# Substitutions in a nanobody against a MafI family immunity protein

The starting design was a 123-residue nanobody modelled against a helical face of its target, a MafI family immunity protein.

Target sequence: MMVLKIDESKLLTDMYSDEYFPNHLVDKLKSILLTACKEIESQKPKKLEELYTITCQATELINDLQGEFEESDSEIETVARDDIVSSFEYIATMYGFTNADLEELVATRDW

Starting nanobody: QVQLVESGGGLAKPGGSLRLSCVATGTFRSIIAMGWYRQAPGKDRELVAEIFISGKTYYADSVKGRFTISRDDAKNAVYLQMSDLKSEDTAVYYCNIYTVADRGRRLGLSQYWGQGTRVTVSS

Numbering runs sequentially along each chain, without an antibody scheme. CDR2 lay across target H24, D27, K28 and S31, with CDR1 alongside, where the nanobody's I32 met the target's own I32. CDR3 covered a second stretch of the target, from Q57 to E68. All structures were predicted, and every outcome rests on a computed interface score, unconfirmed by experiment.

## Round 1: F52->Q and L109->K

In CDR2, F52 rested on target H24, D27 and K28. In CDR3, L109 lay against target L61, D64 and L65, with a backbone hydrogen bond to D64. The variant was far inferior by the score and could not be placed reliably. Making two hydrophobic contacts polar probably cost it, though their shares could not be separated.

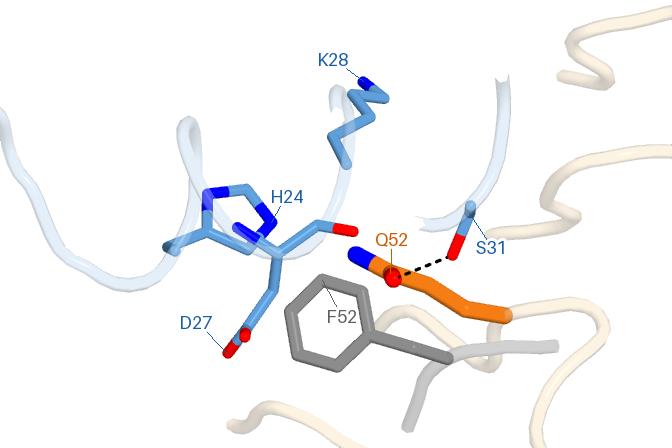
F52->Q near target H24, D27 and K28, with the old side chain gray, the new one orange and target residues blue. Dashes in these pictures mark polar contacts in a single prediction; some don't hold up in repeat predictions, and the text doesn't count them.

## Round 2: I32->G

Nanobody I32 sat against target S31 and I32. Glycine proved far inferior, and the prediction found no dependable binding position. Removing the side chain presumably emptied a hydrophobic contact and may also have loosened CDR1.

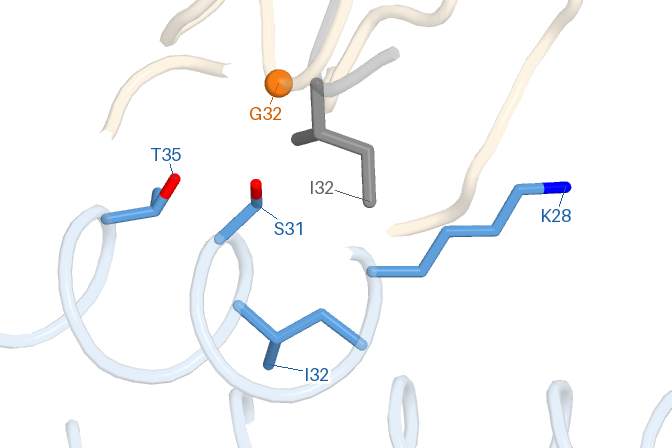
Nanobody I32->G facing target K28, S31, I32 and T35.

## Round 3: K56->S and G108->R

K56 in CDR2 formed a salt bridge with target D27, while G108 in CDR3 only grazed target L61 and D64. The pair was superior by the score and became the baseline. S56 gave up the bridge and just brushed target K30, R108 paired with target D64, and nanobody R106 gained a hydrogen bond to the backbone of target E60. Either substitution could have been responsible.

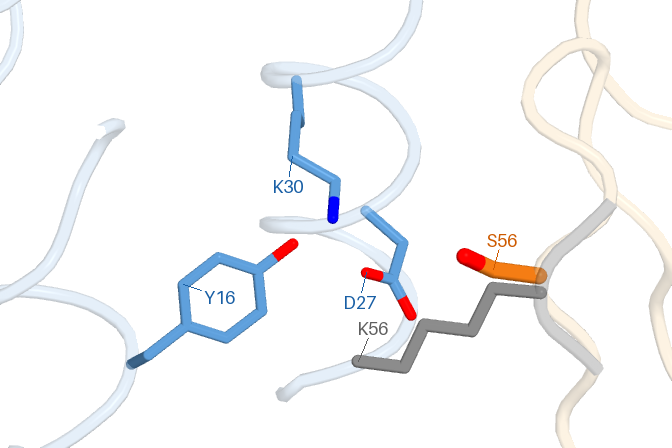
K56->S beside target Y16, D27 and K30.

## Round 4: Y98->R and V100->Q

In CDR3, Y98 contacted target K28 and hydrogen-bonded to target E68, and V100 leaned on target L61. By the score this variant was far inferior, with no trustworthy pose. Arginine may have been repelled by K28, and glutamine may have suited the leucine poorly.

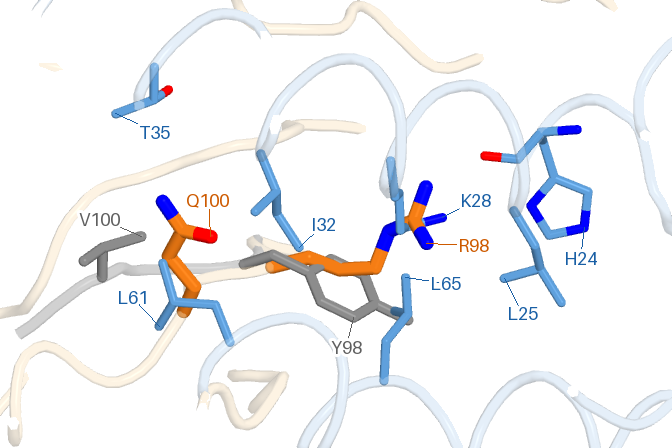
Y98->R and V100->Q overlaid on the earlier design's pose, near target K28, L61 and L65.

## Round 5: R29->F and Y98->L

R29 in CDR1 made a salt bridge with target E39, and Y98 spanned target K28 and E68. The result was inferior to the baseline. F29 found no lasting partner, L98 kept only K28, and nanobody R106 moved its salt bridge from target D64 to E60. Lost polar contacts at either substituted position could have explained the drop.

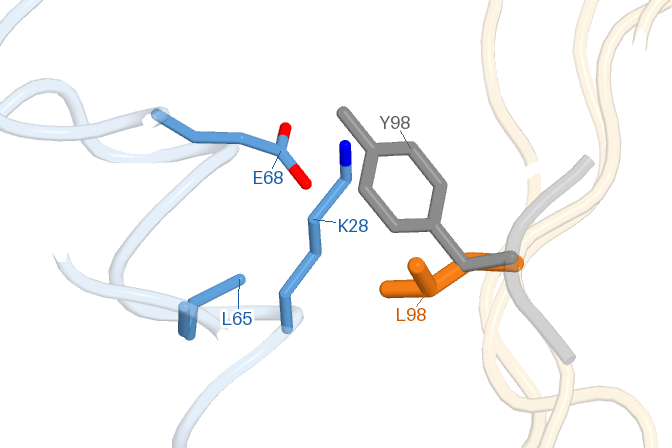
Y98->L among target K28, L65 and E68.

## Round 6: I53->Y

I53 in CDR2 rested only on target S31. Tyrosine was superior by the score and was carried forward. It lay along target S31, L34 and T35 and made a backbone hydrogen bond to S31, while nanobody I32 picked up target K28. The larger ring probably helped by covering more of the helix.

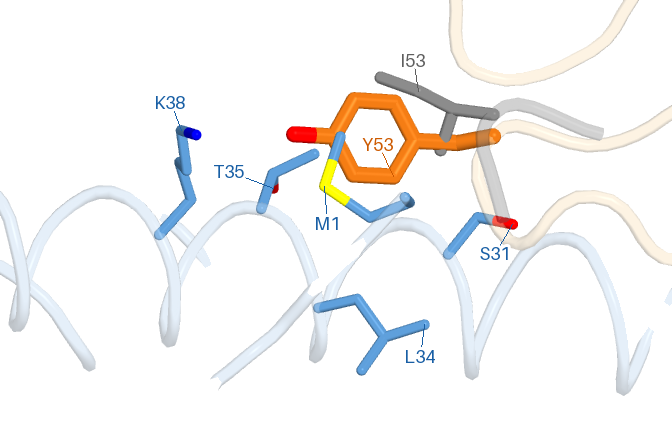
I53->Y alongside target S31, L34, T35 and K38.

## Round 7: I32->L and F52->S

Nanobody I32 now touched target K28, S31 and I32, and F52 covered target H24, D27 and K28. The combination came out far inferior. L32 kept the same partners, but S52 held only D27, with a hydrogen bond, and nanobody Y53 slipped off target T35. Loss of the ring was the likelier cause, although it was not isolated.

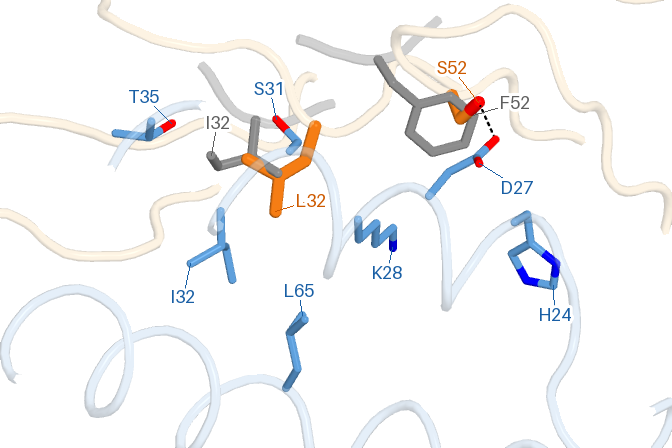
Nanobody I32->L and F52->S against target H24, D27, K28, S31 and I32.

## Round 8: S56->K and R105->N

S56 lightly touched target D27 and K30, and R105 in CDR3 had no consistent partner. The score rated the variant far inferior. K56 regained its salt bridge to D27, and N105 stayed free. Nanobody L109 gained packing, but nanobody I32, A33 and Y53 each lost some, hinting at an unfavorable shift across the helix.

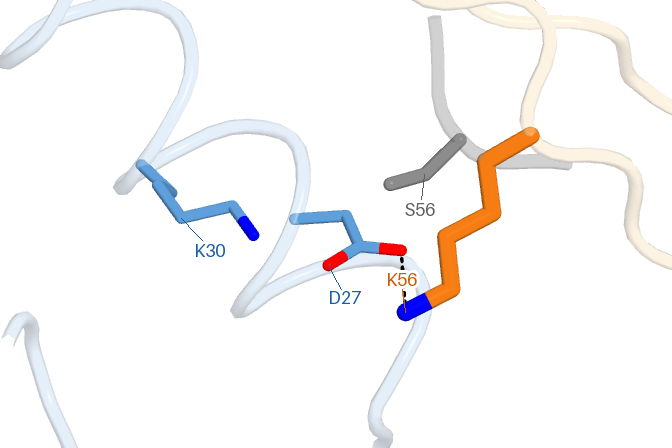
S56->K next to target D27 and K30.

## Round 9: Y98->L and T99->V

Y98 still reached target K28 and E68, while its neighbor T99 made no stable target contact. This pair was superior and joined the baseline. L98 kept K28 but released E68, V99 remained out of contact, and nanobody L109 gained packing on target L61. The hydrogen bond to E68 was evidently dispensable. That cast suspicion on R29->F in round 5, although V99 or the intervening Y53 could also have made the difference.

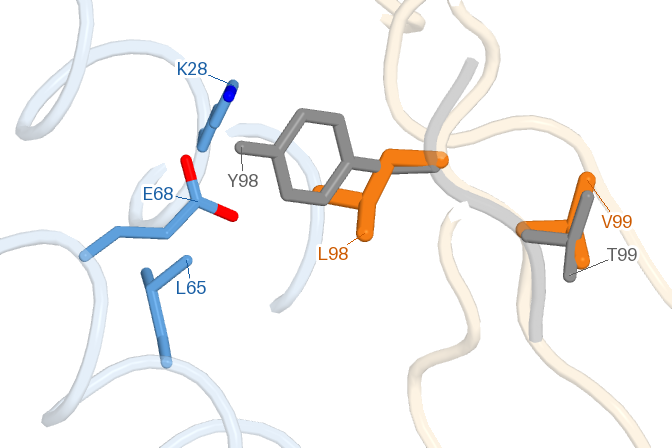
Y98->L and T99->V with target K28, L65 and E68.

## Round 10: Y53->L

Y53 stretched over target S31, L34 and T35. Leucine was inferior by the score. It retained only the packing on S31, without the backbone hydrogen bond, and a salt bridge from nanobody R108 to target D64 did not compensate. Reach apparently mattered here beyond simple hydrophobicity.

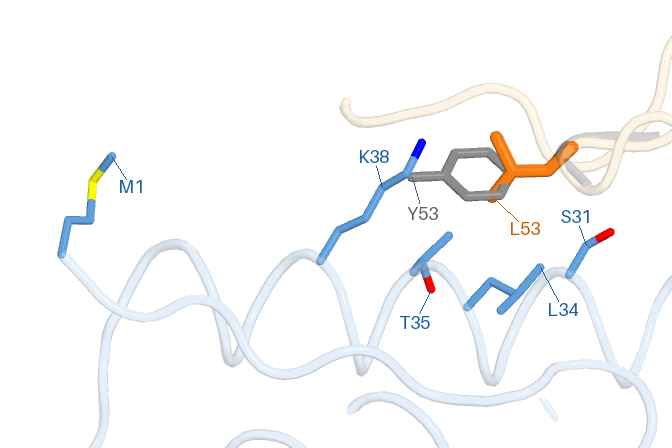
Y53->L beside target S31, L34 and T35.

## Round 11: I32->L and E50->I

Nanobody I32 nestled against target K28, S31 and I32. E50 in CDR2 hydrogen-bonded to target H24 and formed a salt bridge with K28. The variant was far inferior, and its placement was uncertain. Isoleucine can make neither polar interaction, a plausible cause, but I32->L was never tested alone.

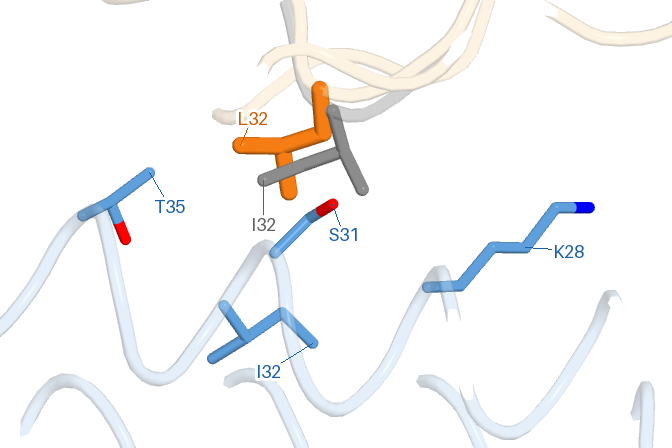
Nanobody I32->L overlaid on the earlier design's pose, near target K28, S31 and I32.

## Round 12: Y53->L and S56->K

Y53 covered target S31, L34 and T35, while S56 skimmed target D27 and K30. Together the substitutions were far inferior by the score. L53 scarcely reached the helix, and K56 again paired with D27. The drop exceeded that for Y53->L alone, suggesting a separate cost from lysine.

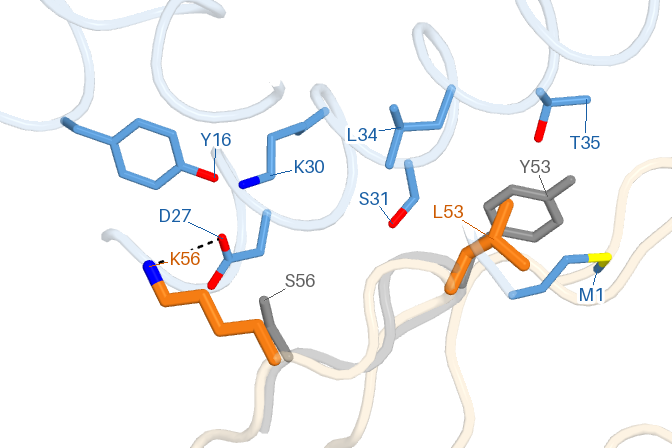
Y53->L and S56->K along target D27, K30, S31, L34 and T35.

## Round 13: F52->Y and R108->S

F52 lay on target H24, D27 and K28, and R108 now only brushed target L61 and D64. The score was essentially unchanged, so the baseline stood. Y52 kept all three partners and S108 remained marginal, though nanobody E50 and R106 each lost a hydrogen bond. Preserving the ring probably preserved the packing that mattered.

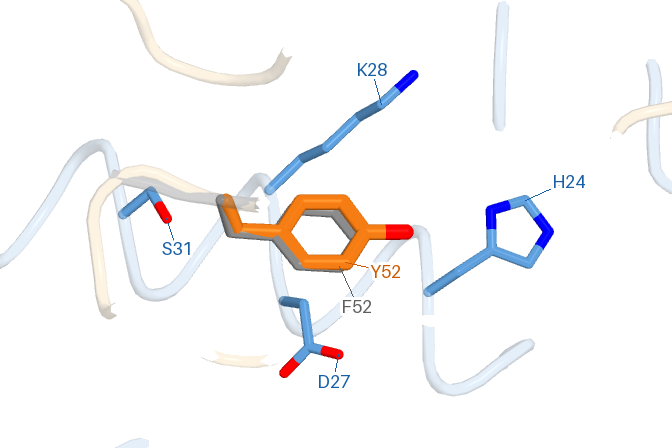
F52->Y against target H24, D27 and K28.

## Round 14: S56->K

S56, at the fringe of target D27 and K30, was now changed alone. Lysine was far inferior to the baseline. It formed the D27 salt bridge, while nanobody R106 lost its hydrogen bond to the target E60 backbone. These contacts hardly explain so large a drop. Repulsion from target K30, or the cost of confining a long charged side chain, may have contributed.

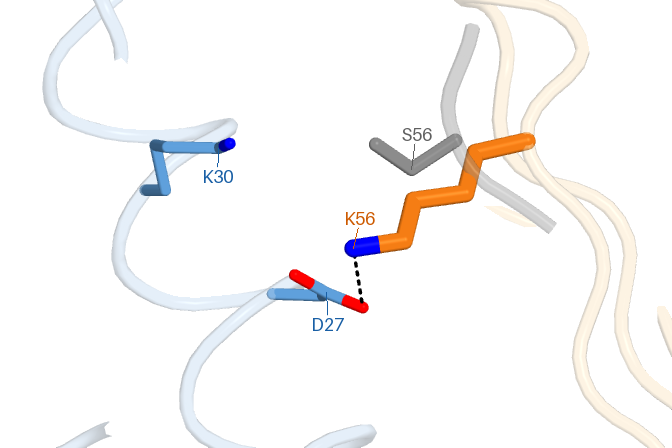
S56->K with target D27 and K30.

## Round 15: F52->N and Q111->A

F52 covered target H24, D27 and K28, whereas Q111 in CDR3 by now only grazed target E68. The variant scored as far inferior. N52 hardly reached D27, and A111 had no regular partner. Nanobody I32, A33 and E50 also lost contacts, despite gains in CDR3, so the ring may have helped seat its neighbors.

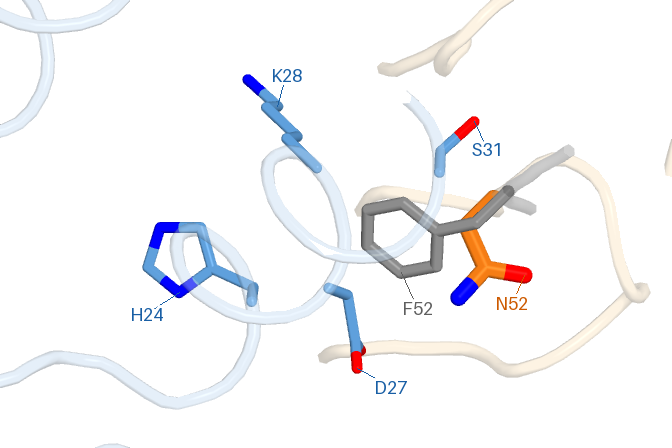
F52->N near target H24, D27 and K28.

## Round 16: R108->G

R108 made only glancing contact with target L61 and D64. Restoring glycine gave an equivalent score, and arginine stayed in the baseline. G108 was just as peripheral, and nanobody R106 lost its hydrogen bond to target E60 without evident cost. In hindsight, K56->S was the likely source of the gain in round 3.

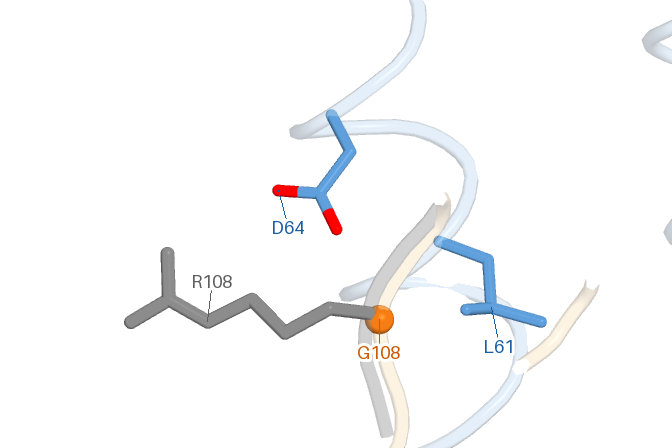
R108->G beside target L61 and D64.

## Round 17: Y53->H and R106->Y

Y53 lay along target S31, L34 and T35. R106 in CDR3 held target E60 through packing and a hydrogen bond, and formed a salt bridge with target D64. This pair was far inferior by the score. H53 merely brushed S31 and T35, and Y106 grazed E60, although nanobody R108 took up D64. Both weakened sites may have contributed.

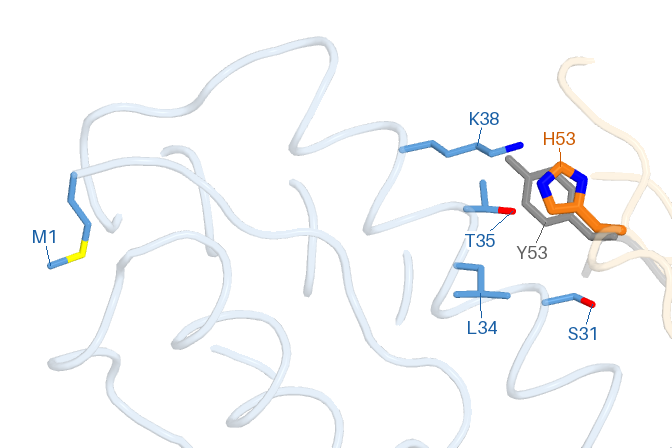
Y53->H facing target S31, L34 and T35.

## Round 18: S56->G

S56 had only faint contact with target D27 and K30. Glycine was on a par with it, and serine was retained. G56 made no persistent contact, while nanobody R108 bridged to target D64. Serine's value therefore seemed to lie in being small and uncharged.

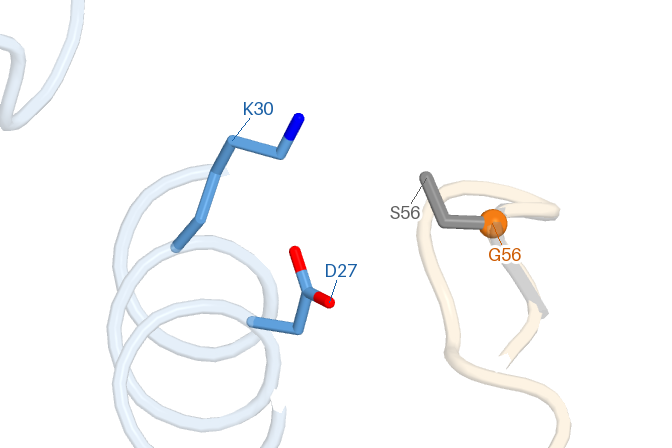
S56->G near target D27 and K30.

## The final design and what the target wants

The best design was the baseline from round 9, carrying K56->S, G108->R, I53->Y, Y98->L and T99->V. It was far superior to the start by the score, and its interface was confidently predicted.

Final nanobody: QVQLVESGGGLAKPGGSLRLSCVATGTFRSIIAMGWYRQAPGKDRELVAEIFYSGSTYYADSVKGRFTISRDDAKNAVYLQMSDLKSEDTAVYYCNILVVADRGRRLRLSQYWGQGTRVTVSS

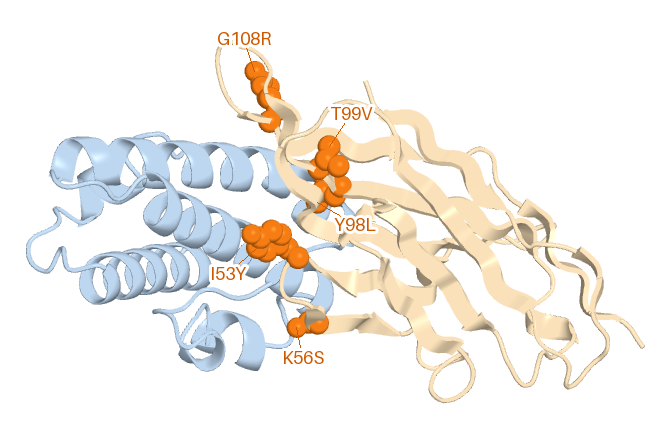
The final complex, with the target pale blue, the nanobody pale orange and side chains that differ from the start as orange spheres.

The predictions favored two aromatic residues in CDR2: phenylalanine or tyrosine at 52, over target H24, D27 and K28, and tyrosine at 53, along target S31, L34 and T35. Beside them, they favored keeping the hydrophobic bulk of nanobody I32. On the weaker evidence of paired substitutions, they also favored an acid at 50 for target H24 and K28, hydrophobic residues at 100 and 109 around target L61, and arginine at 106 for target E60 and D64. Leucine at 98 served well together with valine at 99, and position 108 was tolerant.

The predictions argued against shrinking the side chains at 32, 52 and 53 or exchanging the hydrophobic contacts for polar ones. At 56 they preferred serine or glycine and strongly disfavored lysine, even though it made a salt bridge with target D27.